A tryptophan near the end of a helix, flanked by small residues with arginines nearby, is the landmark of this site on UPF0235 protein Acid_4414, a bacterial protein. The binder is a nanobody, numbered sequentially rather than by an antibody scheme. Every structure and outcome here is a computed prediction, and nothing comes from an assay.

Target: MARLTVRVHPRARRSEITGRLGDAWKLALAAPPVDGKANDECVRFLAGWAGVPRSRVRIVTGLTSRIKVVEIEGVPQEDLERRLKASP

Starting nanobody: QVQLVESGGGSVQAGGSLRLSCAASGNILSFTTMGWFRQAPGKEREGVAALSTEFGITYYADSVKGRFTVSLDNAKNTVYLQMNSLKPEDTALYYCAAVRMFDGDDILGPGGYDYWGQGTQVTVSA

Co-folded model of the target and the binder:
């Protein structure tokens, strides 16, 4: 079980992790910031990025905030942090 | 160009073992997910096992749990399927598949994968 904090930036051309912001990671989302669409895209993108089914990913805090804590089931925290820090 | 090349198929008696290999022509970690699929004559292609390449999370069809193990050797850029306690119903053409970013709920569904090998035949005799 791993957690990451993201700062989401909706209305992007494509979804991607774009960099670090303190202890958080900047997450561009190709979705509008309305009616849970950004949340759905956050879950879809992070699941795909982690190579896991969508059911393993959920937003645990920040459903209405640009700062979200996301949980990925079955991923060790240290492995998640290693991949995030190794990403250009 | 991405190429996936399977090897290690063959004929064995029931109860025997085989190890399939899938060599990728590029960085295997550029795919988020890789899987093994099989198709017996007259049947639809079905997912057997899958693996998250960066995190090593594995998934298995119920019919093979406890008998098959999927693994990754990053240094050799190769994914393996160790098949133990083989049964005649495991007879099929086995495919390696990969995708750069998985999108979906069914990691054992063939529709989630973009790159496919040619297949290697596994035949298990009674």
């Amino acid at each position: 079980m791993a957690r990451l904090t993201v700062r989401v930036h909706p209305r992007a051309r494509r979804s991607e992790i774009t960099g670090r912001l303190g202890d958080a990671w900047k997450l561009a989302l190709a979705a509008p910031p309305v009616d849970g669409k950004a949340n759905d895209e956050c879950v879809r993108f992070l699941a795909g990025w982690a190579g896991v089914p969508r059911s393993r990913v959920r937003i645990v805090t920040g459903l209405t905030s640009r700062i979200k804590v996301v949980e990925i089931e079955g991923v060790p925290q240290e492995d998640l942090e290693r991949r995030l820090k190794a990403s250009p | 160009q991405v190429q996936l090349v399977e090897s290690g198929g063959g004929s064995v008696q029931a109860g025997g073992s085989l190890r399939l290999s899938c060599a990728a022509s590029g960085n295997i970690l550029s795919f988020t997910t890789m899987g093994w699929f099989r198709q017996a004559p007259g049947k639809e292609r079905e997912g057997v096992a899958a693996l998250s390449t960066e995190f090593g999370i594995t998934y298995y069809a119920d019919s093979v749990k406890g008998r098959f193990t999927v693994s990754l050797d990053n240094a050799k850029n190769t994914v393996y399927l160790q098949m133990n306690s083989l049964k005649p119903e495991d007879t099929a053409l086995y495919y390696c598949a990969a995708v750069r970013m998985f999108d979906g709920d069914d990691i054992l569904g063939p529709g989630g994968y973009d790159y496919w090998g040619q297949g290697t035949q596994v035949t298990v005799s009674a």

Each candidate is compared with the parent sequence, the best design so far. Replacements are always in the binder.

## Position 54

Q: In CDR2, Glu54 rests against the target's Arg83. What does p.Glu54His do?

A: It is predicted to strengthen binding and is carried forward. His54 also meets Arg83, perhaps because a flat ring suits arginine's flat guanidinium group.

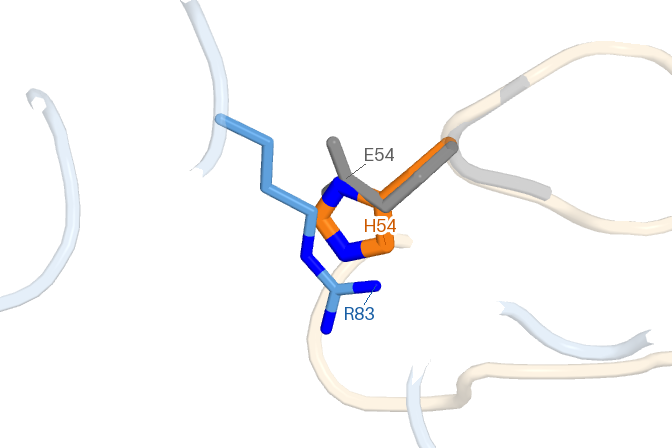
Here p.Glu54His is shown beside Arg83, with the old side chain gray, the new one orange and target residues blue. Only one of the repeated predictions is pictured each time, with dashes for its possible hydrogen bonds; the text follows the consensus of the predictions, so the two can differ.

## CDR1 and CDR2

Q: Thr32 hydrogen-bonds to the target's Gly48 backbone, His54 meets Arg83, Phe55 lies against Ala50, Val75, Asp79, Leu80 and Arg83, and Ile57 grazes Gly74 and its surroundings. What about p.Thr32Asn + p.His54Asn + p.Phe55Leu + p.Ile57Tyr?

A: Predicted affinity falls sharply, and no reliable pose emerges. Losing the well-surrounded Phe55 ring may matter, but the replacements cannot be separated.

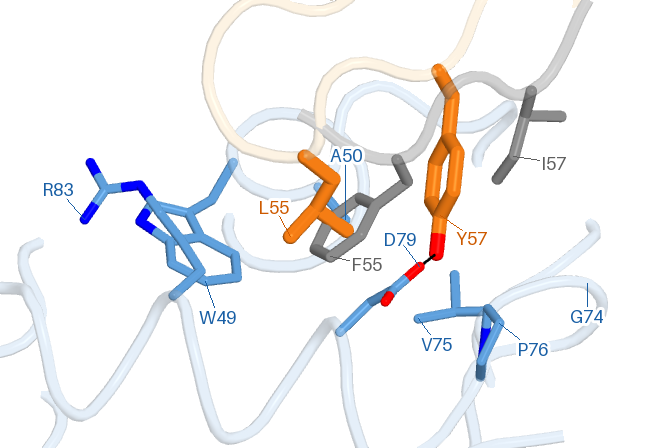
The replacements p.Phe55Leu + p.Ile57Tyr appear with target Trp49, Ala50, Val75, Asp79 and Arg83.

## Around Phe55

Q: Thr33 skims the target's Gly51, Ser52 hydrogen-bonds to its Ala50 backbone, Phe55 sits as before, and Tyr59 touches its Pro53. How does p.Thr33Ile + p.Ser52Tyr + p.Phe55Tyr + p.Tyr59Glu fare?

A: This is a far poorer predicted binder, with no trustworthy placement. Crowding at position 52 is one possible cause among several.

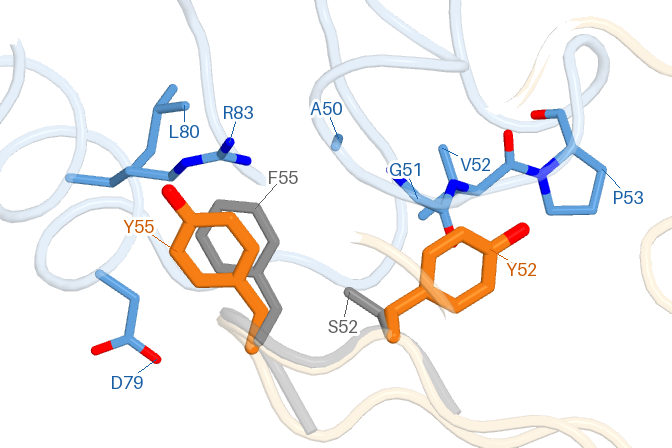
Overlaid on the earlier pose, p.Ser52Tyr + p.Phe55Tyr is drawn with target Ala50, Gly51, Asp79 and Arg83.

## Position 57

Q: Ile57 only brushes the target's Val52, Arg56, Gly74 and Val75. Does p.Ile57Val matter?

A: The predicted effect is about neutral, so the parent sequence stays. Valine still grazes Gly74 and Val75, and the removed carbon probably contributes little.

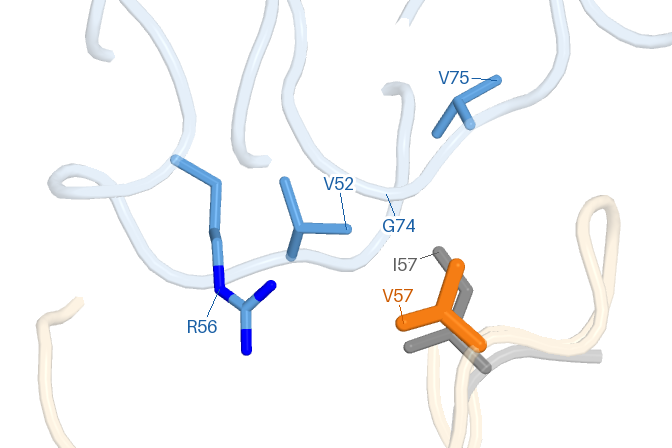
Target Val52, Arg56, Gly74 and Val75 surround p.Ile57Val.

## Position 103

Q: In CDR3, Asp103 forms salt bridges with the target's Arg44 and Arg54. What follows from p.Asp103Glu?

A: Predicted affinity is essentially unchanged, and aspartate stays. Glutamate bridges only to Arg44, but new contacts elsewhere, including a hydrogen bond from Asp105 to the target's Arg54 backbone, may compensate.

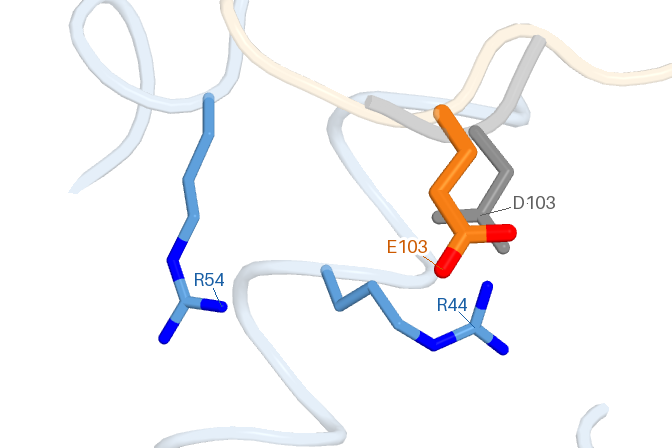
The replacement p.Asp103Glu is shown with target Arg44 and Arg54.

## Positions 57 and 101

Q: Ile57 is marginal, while Met101 lies against the target's Phe45, Gly48 and Trp49. What does p.Ile57Leu + p.Met101Phe bring?

A: The predicted effect is positive, and this becomes the parent sequence. Leu57 settles against Gly74, while Phe101 keeps methionine's partners and adds Arg44. A ring plausibly suits this aromatic patch, though either replacement could be responsible.

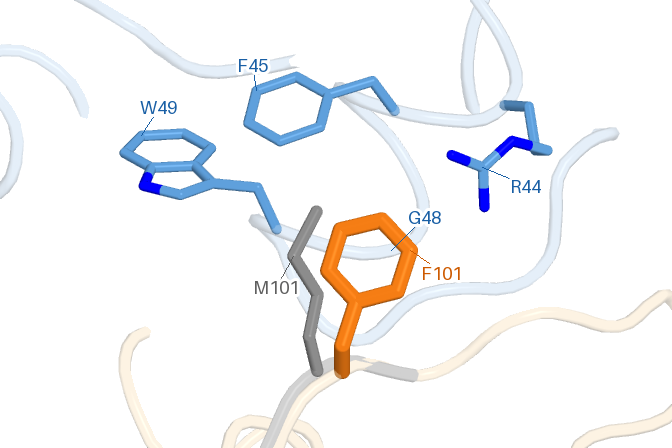
Target Arg44, Phe45, Gly48 and Trp49 frame p.Met101Phe.

## Position 105

Q: Asp105 has only glancing contact with the target's Pro53 and Arg54. What about p.Asp105Thr?

A: It is predicted to weaken binding greatly. Threonine grazes only Pro53, a shift too small to explain this. Aspartate may support the loop's shape or complement the nearby positive charge.

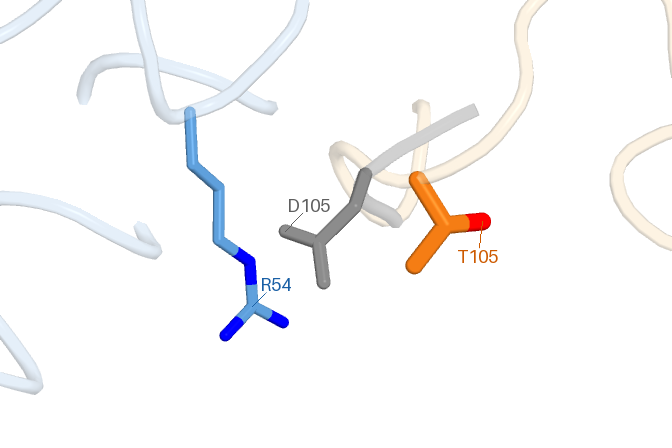
The replacement p.Asp105Thr appears beside target Arg54.

## Positions 101 and 103

Q: Phe101 covers the target's aromatic patch, and Asp103 pairs with its Arg44 and Arg54. What happens with p.Phe101Asp + p.Asp103Trp?

A: The candidate is expected to be a much weaker binder, and no credible pose appears. Putting charge on the nonpolar patch and a ring between the arginines probably mismatches both.

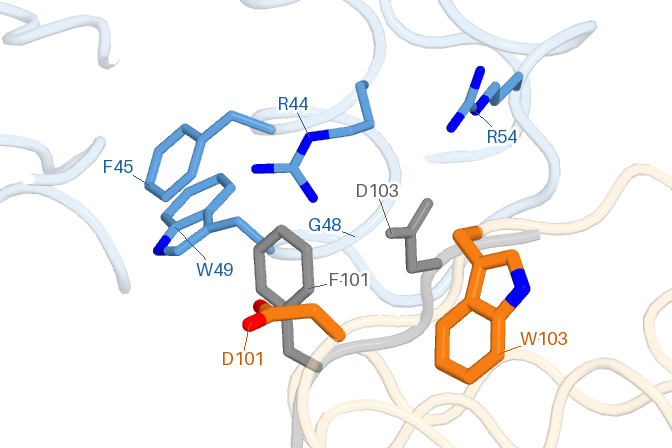
Here p.Phe101Asp + p.Asp103Trp is drawn with target Arg44, Phe45, Trp49 and Arg54.

## Serine at 32

Q: Thr32 now leans on the target's Trp49. How does p.Thr32Ser compare?

A: Predicted affinity falls. Serine scarcely reaches Trp49, and Phe102 loses its backbone hydrogen bond to the target's Gly48. Threonine's methyl group may help seat the neighboring CDR3.

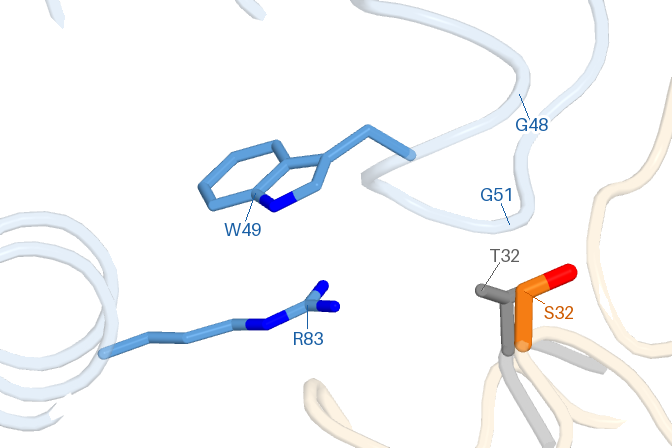
Target Gly48, Trp49 and Gly51 accompany p.Thr32Ser.

## Glycine at 32

Q: From the same Thr32 against the target's Trp49, what does p.Thr32Gly do?

A: The predicted effect is negative. Glycine merely skims Gly51. Although Gly104 gains a backbone bond to the target's Arg54, Phe102 loses its hold on Gly48, Gly51 and Val52, suggesting that position 32 needs some bulk.

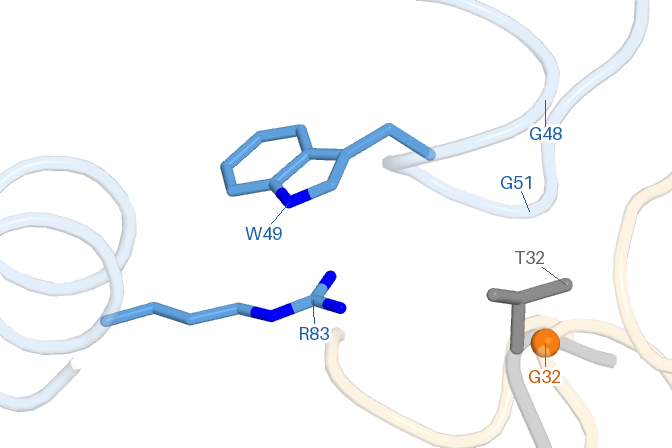
The replacement p.Thr32Gly is shown near target Gly48, Trp49 and Gly51.

## Position 52

Q: Ser52 hydrogen-bonds to the target's Ala50 backbone. What comes of p.Ser52Gly?

A: This is a poorer predicted binder. That bond disappears, as do those from Thr33 and Phe102 to the target's backbone. Glycine may leave a gap or loosen CDR2.

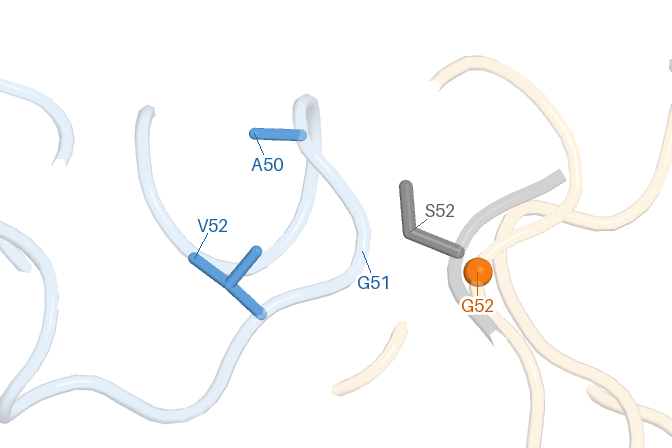
Target Ala50, Gly51 and Val52 lie beside p.Ser52Gly.

## Position 101

Q: Phe101 touches the target's Arg44, Phe45, Gly48 and Trp49. What is the effect of p.Phe101Tyr?

A: Predicted affinity drops steeply, even though tyrosine hydrogen-bonds to the Arg44 and Phe45 backbone. Burying a hydroxyl against the helix may cost more than those bonds return.

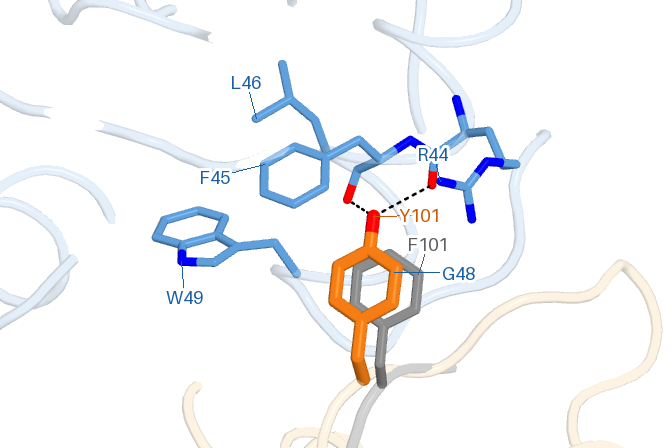
Here p.Phe101Tyr is drawn with target Arg44, Phe45, Gly48 and Trp49.

## Position 59

Q: Tyr59 rests on the target's Pro53 and Arg56. How does p.Tyr59Trp fare?

A: It is expected to be a stronger binder and becomes the parent sequence. Tryptophan keeps those partners and reaches Val52, as Ile107 now does too. The broader ring probably covers this loop better.

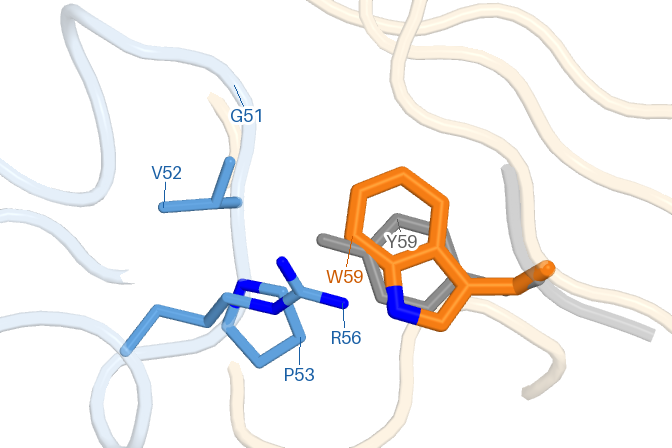
The replacement p.Tyr59Trp appears with target Val52, Pro53 and Arg56.

## Positions 54 and 59

Q: His54 meets the target's Arg83, and Trp59 spans its Val52, Pro53 and Arg56. What about p.His54Gly + p.Trp59Tyr?

A: The pair is predicted to weaken binding considerably. Glycine hardly reaches Arg83, while tyrosine keeps Pro53 and bonds to the Gly51 backbone but leaves Val52 and Arg56. Undoing the previous gain likely explains part, and losing histidine may add to it.

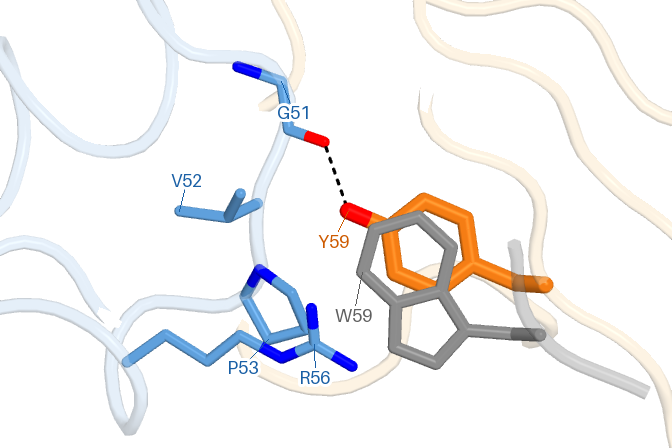
Target Gly51, Val52, Pro53 and Arg56 are drawn around p.Trp59Tyr.

## Across the loops

Q: Thr32 now only skims target residues Gly48 to Gly51, Ser52 bonds to the Ala50 backbone, and Arg100 and Asp114 make no lasting contact. What does p.Thr32Val + p.Ser52Thr + p.Arg100Lys + p.Asp114Lys do?

A: Predicted affinity rises, and the whole set is carried forward. Val32 sits against Gly51, Thr52 gives up the hydrogen bond for light contacts, and neither lysine engages the target. Branched side chains may fit more snugly, but no replacement can be credited alone.

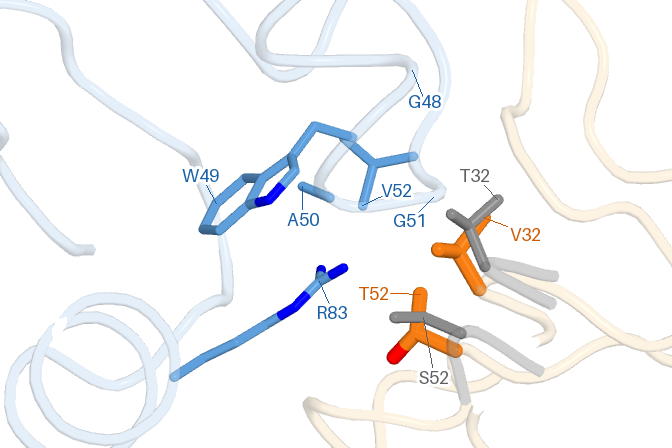
The replacements p.Thr32Val + p.Ser52Thr are shown with target Gly48, Trp49, Ala50 and Gly51.

## Position 101 revisited

Q: Phe101 still contacts the target's Arg44, Phe45, Gly48 and Trp49. How does p.Phe101Tyr behave in this parent sequence?

A: It is again a poorer predicted binder. Tyrosine hydrogen-bonds to Arg44, while Asp103 loses close packing with that residue and its bridge to Arg54. The hydroxyl seems hard to accommodate in either background.

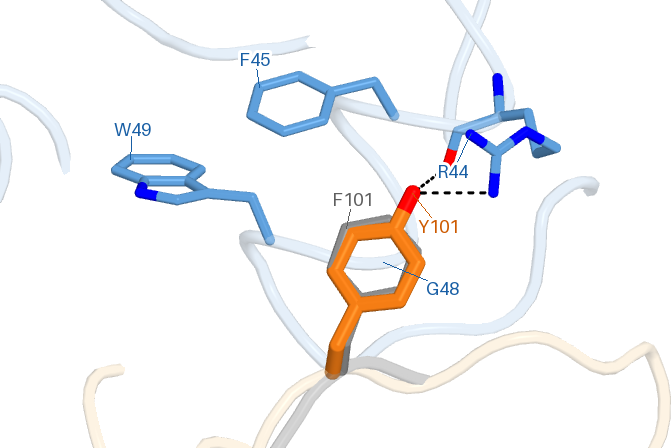
Target Arg44, Phe45, Gly48 and Trp49 border p.Phe101Tyr.

## Positions 103 and 107

Q: Asp103 bridges the target's Arg44 and Arg54, and Ile107 touches its Pro53. What results from p.Asp103Tyr + p.Ile107Leu?

A: The predicted effect is negative. Tyrosine lies against Arg44 without salt bridges, and leucine adds Val52. The lost charge is the likelier cause, though it is not isolated.

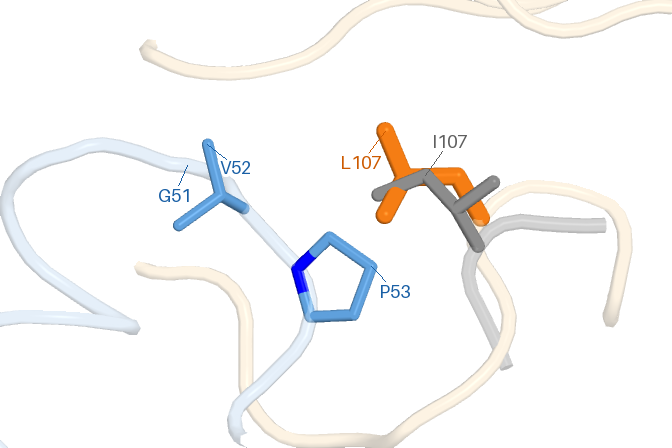
The replacement p.Ile107Leu appears with target Gly51, Val52 and Pro53.

## What the target wants

The best design is the candidate that introduces p.Thr32Val + p.Ser52Thr + p.Arg100Lys + p.Asp114Lys, retaining His54, Leu57, Trp59 and Phe101. It is a far better predicted binder than the start, with a confidently modelled interface.

Its sequence: QVQLVESGGGSVQAGGSLRLSCAASGNILSFVTMGWFRQAPGKEREGVAALTTHFGLTWYADSVKGRFTVSLDNAKNTVYLQMNSLKPEDTALYYCAAVKFFDGDDILGPGGYKYWGQGTQVTVSA

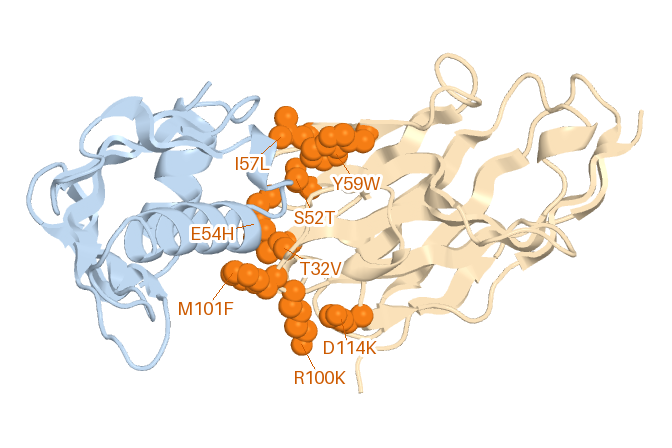
The whole complex shows the target in pale blue, the binder in pale orange and side chains changed from the start as orange spheres.

The predictions favor rings at the main contacts: Phe101 against the target's Phe45 and Trp49, Trp59 over Pro53 and Arg56, and His54 beside Arg83. Phe55, near Val75 and Leu80, is present in every well-placed design, though never tested alone. Binder residues Thr33, Phe102 and Gly104 supply hydrogen bonds to the target's backbone.

They also favor an acid at binder position 103, facing Arg44 and Arg54, aspartate at 105, compact branched residues at 32 and 52, and an aliphatic residue at 57. They argue against glycine at 32 or 52, serine at 32, threonine at 105, and tyrosine at 101 despite its extra hydrogen bonds.